Designing a nanobody against aspartate kinase

The target is an aspartate kinase from the Terrabacteria group, possibly a single domain of the enzyme, and the site poses a mixed chemical problem. A helix presents alanine, valine and proline, small nonpolar residues that offer little to grip. Around them lie positively charged lysines and arginines, and alongside runs a strand whose backbone can form hydrogen bonds. A binder has to accommodate all of these at once.

Target sequence: MITREDQNMEVKNSVRGIAHDTDVAKITVTSVPDQPGIAYKIFHALAKNGISVDVIVQNISLEGVVDLSFTVNLSDLARAQAVLAPVIKEIGARNITSSSNLAKVSIVGTAISSRPGYADKMFGALADAGINIASITTSEIRITCLIDKANVQKAVQALHAAFELEKA

Starting nanobody: QVQLQESGGGLVQAGGSLRLSCAASGYIFSFLFVGWYRQAPGKEREFVAAIFRNGDIVYADSVKGRFTISRDNAKNTVYLQMNSLKPEDTAVYYCAAFSLGESLYDYWGQGTQVTVSS

A model of the two together, with the target as the first chain:
Amino acid sequence: MITREDQNMEVKNSVRGIAHDTDVAKITVTSVPDQPGIAYKIFHALAKNGISVDVIVQNISLEGVVDLSFTVNLSDLARAQAVLAPVIKEIGARNITSSSNLAKVSIVGTAISSRPGYADKMFGALADAGINIASITTSEIRITCLIDKANVQKAVQALHAAFELEKA
Amino acid sequence: QVQLQESGGGLVQAGGSLRLSCAASGYIFSFLFVGWYRQAPGKEREFVAAIFRNGDIVYADSVKGRFTISRDNAKNTVYLQMNSLKPEDTAVYYCAAFSLGESLYDYWGQGTQVTVSS
């Protein structure tokens, strides 16, 4: 049931919970040509094959070429590689690489990304716990960090403490 | 250098079966995976099935349960058993081997035609 006060909760308390997911693999397509429509060709091939994609990041490498990173479910990694291999050759990218030692941790709530303090608190809590962040993505309702899978328990505990998801 | 040759294509009635073979002139199982791809006239090439060096097998959703990929290391050959064939399976089928090390490195066969009549 939604009330008028529930519809205004974003003003008072935006973080509703902490989520994590270890069914994650990161794929990077390396040395992608800087041309219109190249990213579309990659994601179209995955979508046509029913492979869900998340946490999309474009990075410039030290050589000034573009690397495109994203996550898929770990269970889809092999199929994603098989789908993408002819595509990355066709578009002139150098290779694809992958990592399966990662996990997602997220703060979830309302209007999360519109306020800079939430991201700062999240990153501070992870830093204080000694947890490196491999990648960051945001939406209106969440901020997600990719971290080493071994740190998931520690990350969740640190974020629960930082955001005081129980009353003071 | 590796050369791939597909065989086993042909004309078959809907509901029928075919077995495709991909024979290689050099050892192909040091590659990361060997896959089957198909292309119908006027359509994009699409993934069908792959078998990875570690033995993992993946399929496109459209063929799962009807097609089976396998390999025979001694014969340096990959197979695609295609059962319950549909007219939509009509295409040229290509075998390809991929390495994803420092660079993408691939070999492709010339393709074999599969035609499924209704």

Nothing here is measured in a laboratory, and every structure and outcome is a computed prediction. Residues are numbered sequentially along each chain, without an antibody numbering scheme.

In the starting complex, binder residues F33 of CDR1, F52 and V58 of CDR2, and F98 of CDR3 cover the target helix from A78 to P86, joined by framework residues Y37, F47 and W108. CDR3 also reaches the target strand from R94 to I96. Binder E44 and D106 form salt bridges with target K48 and K89, respectively.

1. Once S to G at position 103 and D to W at position 106 are made in CDR3, the predicted interaction with the target is severely undermined. Binder S103 only grazes target R94 and N95, whereas D106 lies against target K89 and pairs with its charge. The variant cannot be placed reliably on the target. Tryptophan removes the salt bridge and glycine may loosen the loop, but their effects cannot be separated. The starting nanobody remains the best design so far.

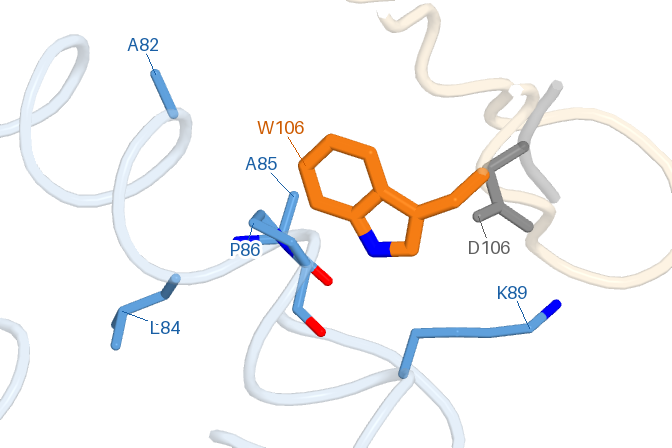
D to W at position 106, overlaid on the earlier pose near target A85, P86 and K89, with the old side chain gray, the new one orange and target residues blue. The close-ups each come from a single predicted structure, whose polar contacts are dashed; the text follows the consensus of the predictions, so the two can differ.

2. Given F to L at position 98, the model would expect greatly diminished binding. In CDR3, F98 rests on target A85 and P86, and with leucine no convincing complex emerges. Both side chains are nonpolar, so hydrophobicity alone seems insufficient. A flat aromatic face often stacks well against proline, and the smaller, branched leucine probably cannot reproduce that fit. F98 stays.

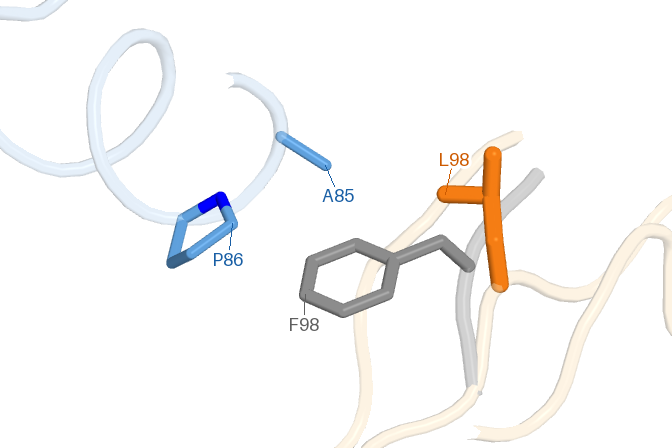
F to L at position 98, overlaid on the earlier pose beside target A85 and P86.

3. Changing F to Y at position 33 and F to I at position 52 in the binder is expected to lower affinity for the target sharply. F33 covers target Q81, A82 and A85, while F52 meets target A78. The variant's binding position is uncertain. A new hydroxyl may lack room or a partner, and isoleucine may cover alanine less well than a ring does. Either could be responsible, and neither is kept.

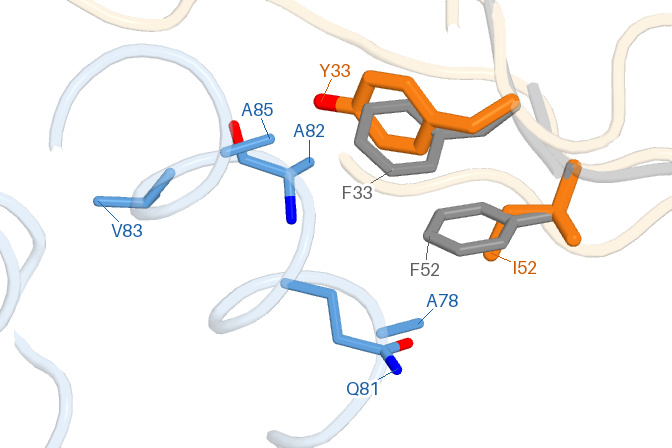
F to Y at position 33 and F to I at position 52, overlaid on the earlier pose near target A78, Q81, A82 and A85.

4. With V to A at position 58 and S to Y at position 103 in place, the binder is predicted to underperform the best design so far by a wide margin. V58 touches target A78 and R79, and S103 sits at the edge of the target strand. No dependable arrangement is found for the variant. Alanine withdraws nonpolar surface from the helix while tyrosine adds bulk in CDR3, and this design alone cannot say which matters. The pair is discarded.

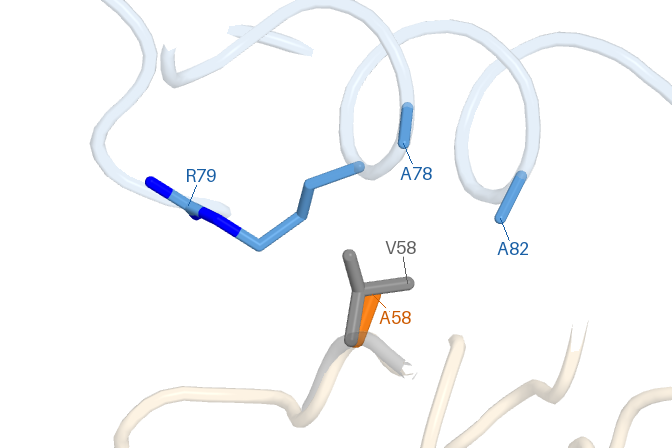
V to A at position 58, overlaid on the earlier pose near target A78, R79 and A82.

5. With V to W at position 58, the modelled complex seems far more loosely bound. Valine's fit against target A78 and R79 gives way to an unresolved binding mode. Because this edit stands alone, it shows that extra nonpolar surface is not automatically useful here. The large indole ring plausibly crowds a space suited to a compact side chain, and valine is retained.

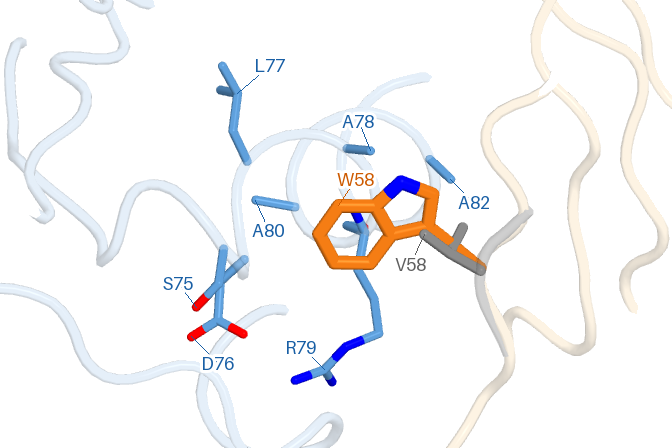
V to W at position 58, overlaid on the earlier pose near target S75, A78, R79 and A82.

6. With F to N at position 33 and V to D at position 58 applied, predicted binding to the target is greatly reduced. The nanobody adopts a different pose. N33 has no lasting partner, where phenylalanine covered target Q81, A82 and A85, and D58 forms a salt bridge with target R16, away from valine's partners A78 and R79. Making both positions polar probably gives up the nonpolar fit to the helix. The new salt bridge does not compensate, and the edits are dropped.

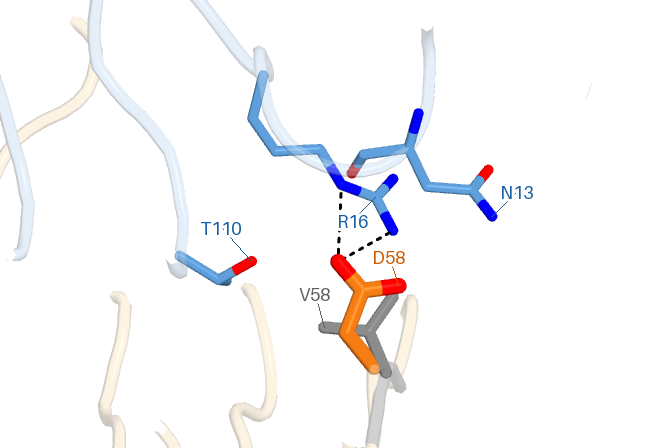
V to D at position 58, with the old binder overlaid on the new pose near target N13, R16 and T110.

7. Once F to L at position 33 and F to Y at position 98 are made, the computed interaction is heavily undermined. The original rings cover adjoining parts of the target helix, from Q81 to P86, and both touch A85. The variant has no trustworthy placement. Leucine shrinks one side chain and tyrosine adds a polar tip to the other, so either may disturb this shared patch. Both phenylalanines stay.

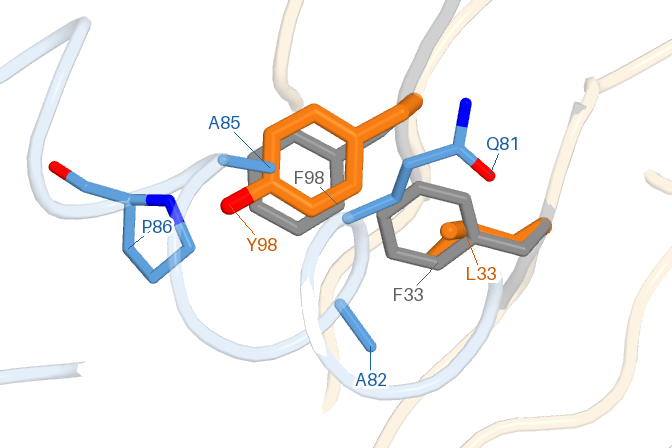
F to L at position 33 and F to Y at position 98, overlaid on the earlier pose near target Q81, A82, A85 and P86.

8. Given F to N at position 52 and V to E at position 58, the model would expect much weaker binding. Both original CDR2 residues touch target A78, and V58 also touches R79. Glutamate could in principle pair with that arginine, but no credible complex forms to support the idea. Surrounding an alanine methyl group with polar side chains is a likely cost, although neither edit is isolated. Neither is carried forward.

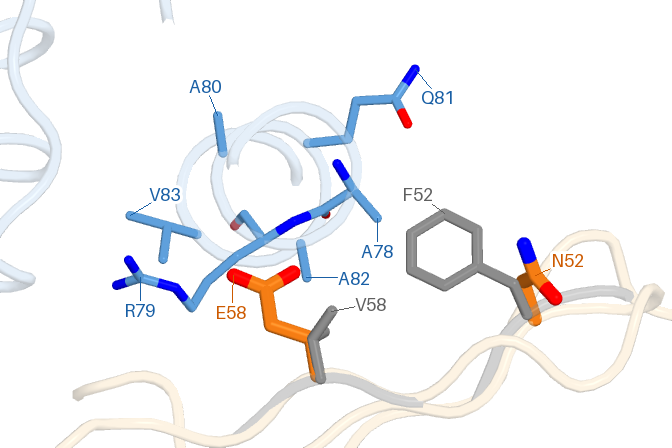
F to N at position 52 and V to E at position 58, overlaid on the earlier pose near target A78, R79 and A82.

9. Changing F to L at position 33 in the binder is expected to lower affinity steeply. The ring's contacts with target Q81, A82 and A85 are replaced by no well-defined interface. This edit is therefore damaging even without the tyrosine that accompanies it in design 7. Short alanine side chains leave a shallow surface, which a broad ring probably covers better than leucine can. F33 is retained.

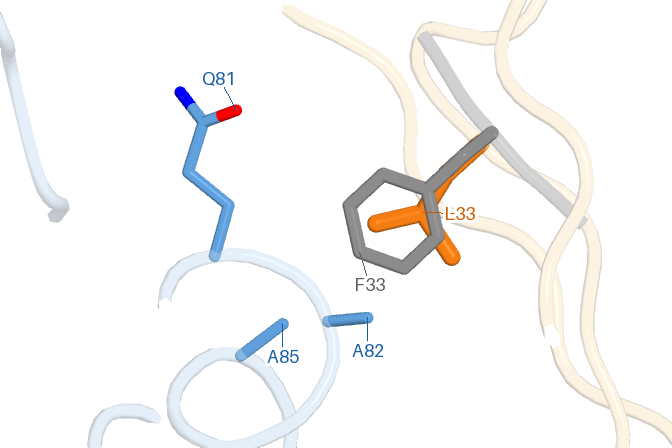
F to L at position 33, overlaid on the earlier pose beside target Q81, A82 and A85.

10. With L to A at position 100 in place, the binder is predicted to fall far short of the best design so far. L100 in CDR3 makes a backbone hydrogen bond to target N95 and leans against target I96. The variant's position on the target is unresolved. Alanine has the same backbone groups, so the loss presumably comes from the side chain, through its nonpolar contact or its support of the loop. Leucine stays.

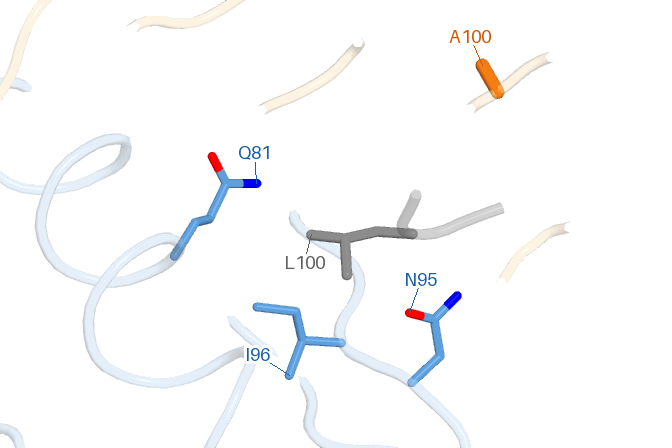
L to A at position 100, overlaid on the earlier pose near target Q81, N95 and I96.

11. With F to Y at position 98 and L to G at position 104, the predicted complex seems much more loosely bound. F98 covers target A85 and P86. L104 nestles against target I88 and K89, and its backbone hydrogen bonds to that of target R94. No reliable complex is obtained. Glycine removes a nonpolar anchor and frees the backbone, but the tyrosine, also present in design 7, may contribute. Both edits are set aside.

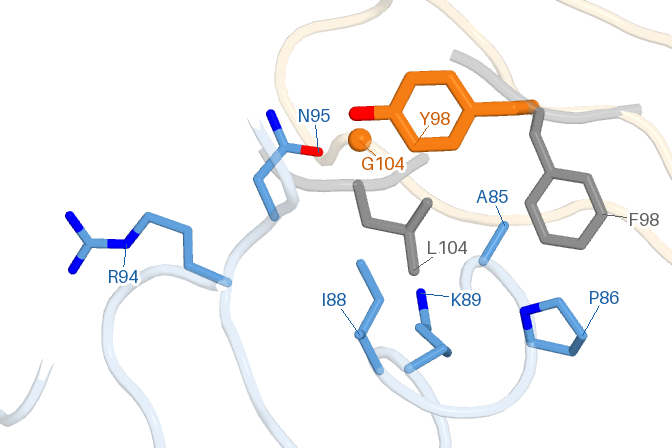
F to Y at position 98 and L to G at position 104, overlaid on the earlier pose near target P86, I88, K89 and R94.

12. With V to Y at position 58 and G to K at position 101 applied, modelled binding is drastically reduced. V58 meets target A78 and R79, and the backbone of G101 hydrogen bonds to target N95. The variant settles into no clear position. Tyrosine may crowd the helix, as proposed for tryptophan, while lysine restricts the loop and brings positive charge toward a basic surface. The causes remain entangled, and neither edit is kept.

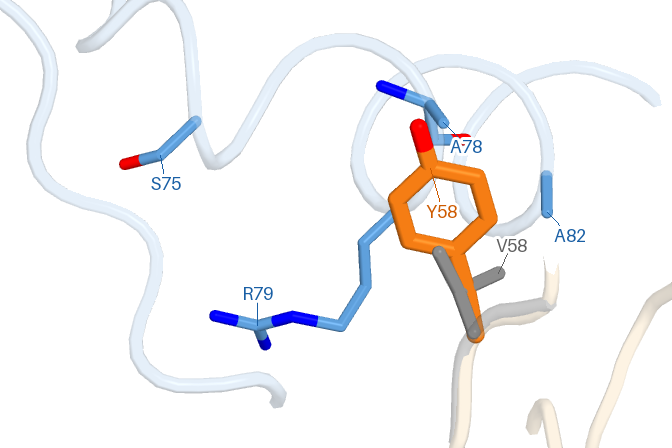
V to Y at position 58, overlaid on the earlier pose near target S75, A78, R79 and A82.

13. Once F to I at position 33 and F to L at position 98 are made, the predicted interaction is badly undermined. The aromatic cover over target Q81, A82, A85 and P86 is removed, and no plausible binding mode replaces it. Leucine at position 98 already produces a large loss in design 2, so little can be concluded about the isoleucine. The starting nanobody is still the best design so far.

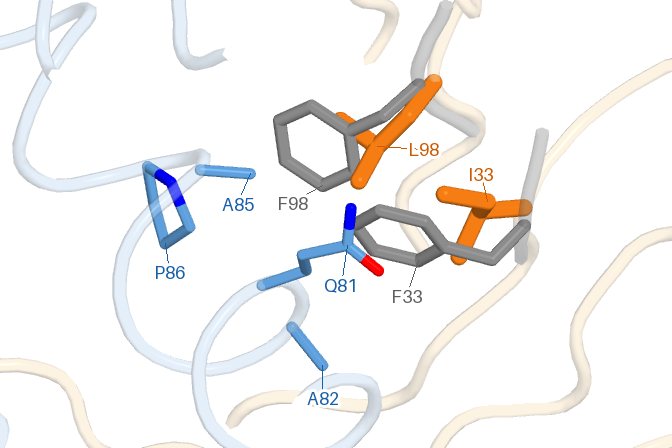
F to I at position 33 and F to L at position 98, overlaid on the earlier pose near target Q81, A82, A85 and P86.

14. Given F to D at position 29, the model would expect improved binding. Neither side chain at this CDR1 position makes a persistent contact with the target. New backbone hydrogen bonds appear in CDR3 instead, from binder E102 to target N95 and from binder L104 to target K89. The edit may influence how the loops settle, or its charge may suit the basic site, but local contacts do not explain the gain. This becomes the best design so far.

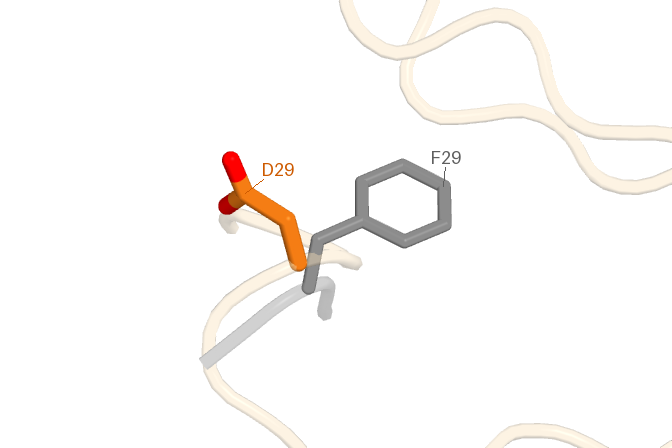
F to D at position 29, with no target residue close enough to be drawn.

15. Changing D to Q at position 106 in the binder, which now carries D29, is expected to lower affinity greatly. D106 lies against target K89 and forms a salt bridge with it, whereas the glutamine variant cannot be positioned with any certainty. Glutamine can hydrogen bond but is longer and uncharged. The result suggests that the charge pair matters, which also fits the loss with tryptophan in design 1. Aspartate is retained.

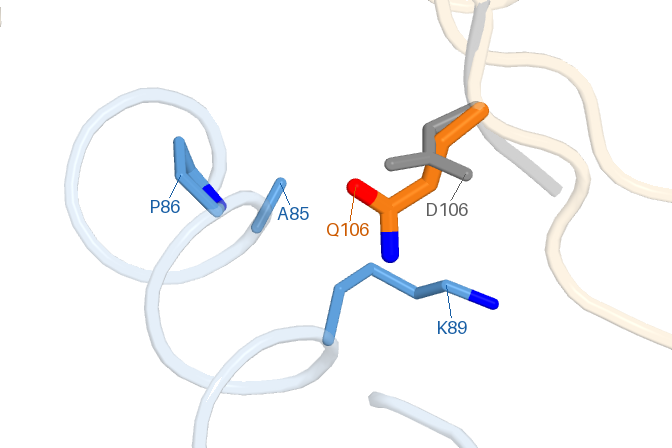
D to Q at position 106, overlaid on the earlier pose near target A85, P86 and K89.

16. With D to E at position 56 and S to Y at position 103 in place, the binder is predicted to outperform the best design so far. In CDR2, D56 has no regular partner, but the longer E56 reaches target A78. Y103 lies against target R94, which serine only brushes, and aromatic rings often associate well with arginine. Either contact could account for the gain, and both edits are carried forward. Tyrosine's acceptance here points toward the alanine as the problem in design 4, although the surrounding sequence differs.

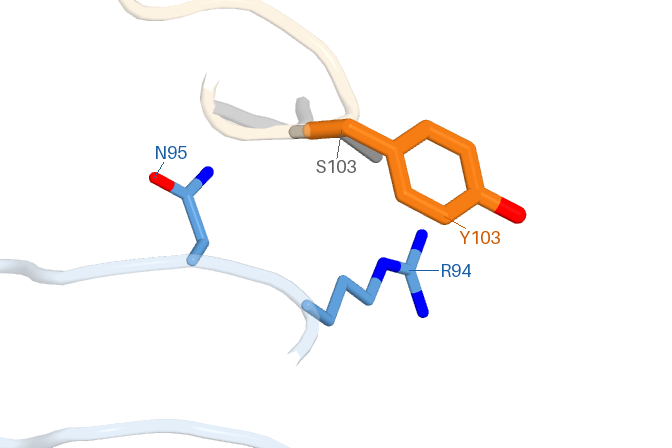
S to Y at position 103, beside target R94 and N95.

17. With I to R at position 57, the modelled complex seems about as tightly bound as the best design so far. Neither isoleucine nor arginine engages the target consistently, although the CDR2 neighbours E56 and V58 do. The side chain probably points away from the interface, which would explain why so different a residue is tolerated. The edit is not adopted.

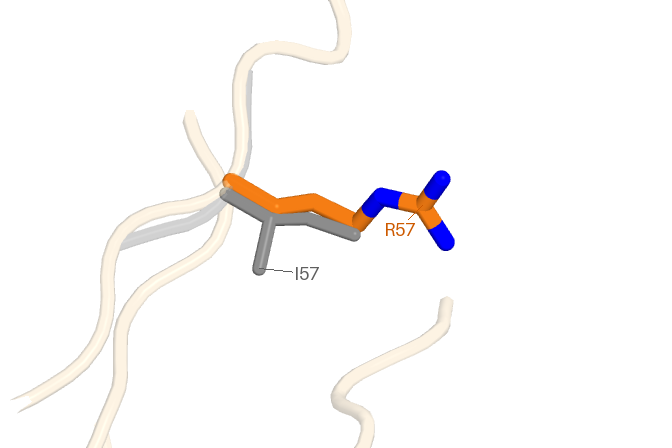
I to R at position 57, with no target residue close enough to be drawn.

The best design overall is design 16, which is predicted to bind far better than the starting nanobody, with a confidently modelled interface. It carries F to D at position 29, D to E at position 56 and S to Y at position 103.

Final nanobody: QVQLQESGGGLVQAGGSLRLSCAASGYIDSFLFVGWYRQAPGKEREFVAAIFRNGEIVYADSVKGRFTISRDNAKNTVYLQMNSLKPEDTAVYYCAAFSLGEYLYDYWGQGTQVTVSS

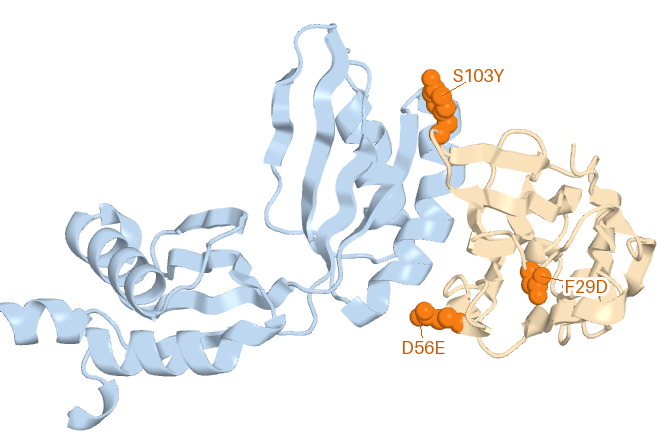
The whole final complex, with the target pale blue, the binder pale orange and the side chains that differ from the start as orange spheres.

The predictions favor a closely fitted, largely aromatic cover for the target helix. Single edits support phenylalanine over leucine at binder positions 33 and 98, and compact valine over tryptophan at 58. Binder F47, F52, Y37 and W108 complete the cover, with Y37 also hydrogen bonding to the backbone of target A82, though their individual contributions are untested.

Beside the helix, the predictions favor a CDR3 that hydrogen bonds to the target strand through its backbone, with L104 set against target A85, I88, K89 and I96. Leucine is preferred to alanine at binder position 100, even though it is not among the final contacts. The basic rim is met by acidic side chains: binder D106 pairs with target K89, E44 with K48 and E102 with R94, against which Y103 also rests.

The changes to avoid are shrinking the central rings, adding bulk at position 58, making the helix-facing residues polar and neutralizing D106. The predicted gains come from positions that start with little or no target contact, while the established core is left intact.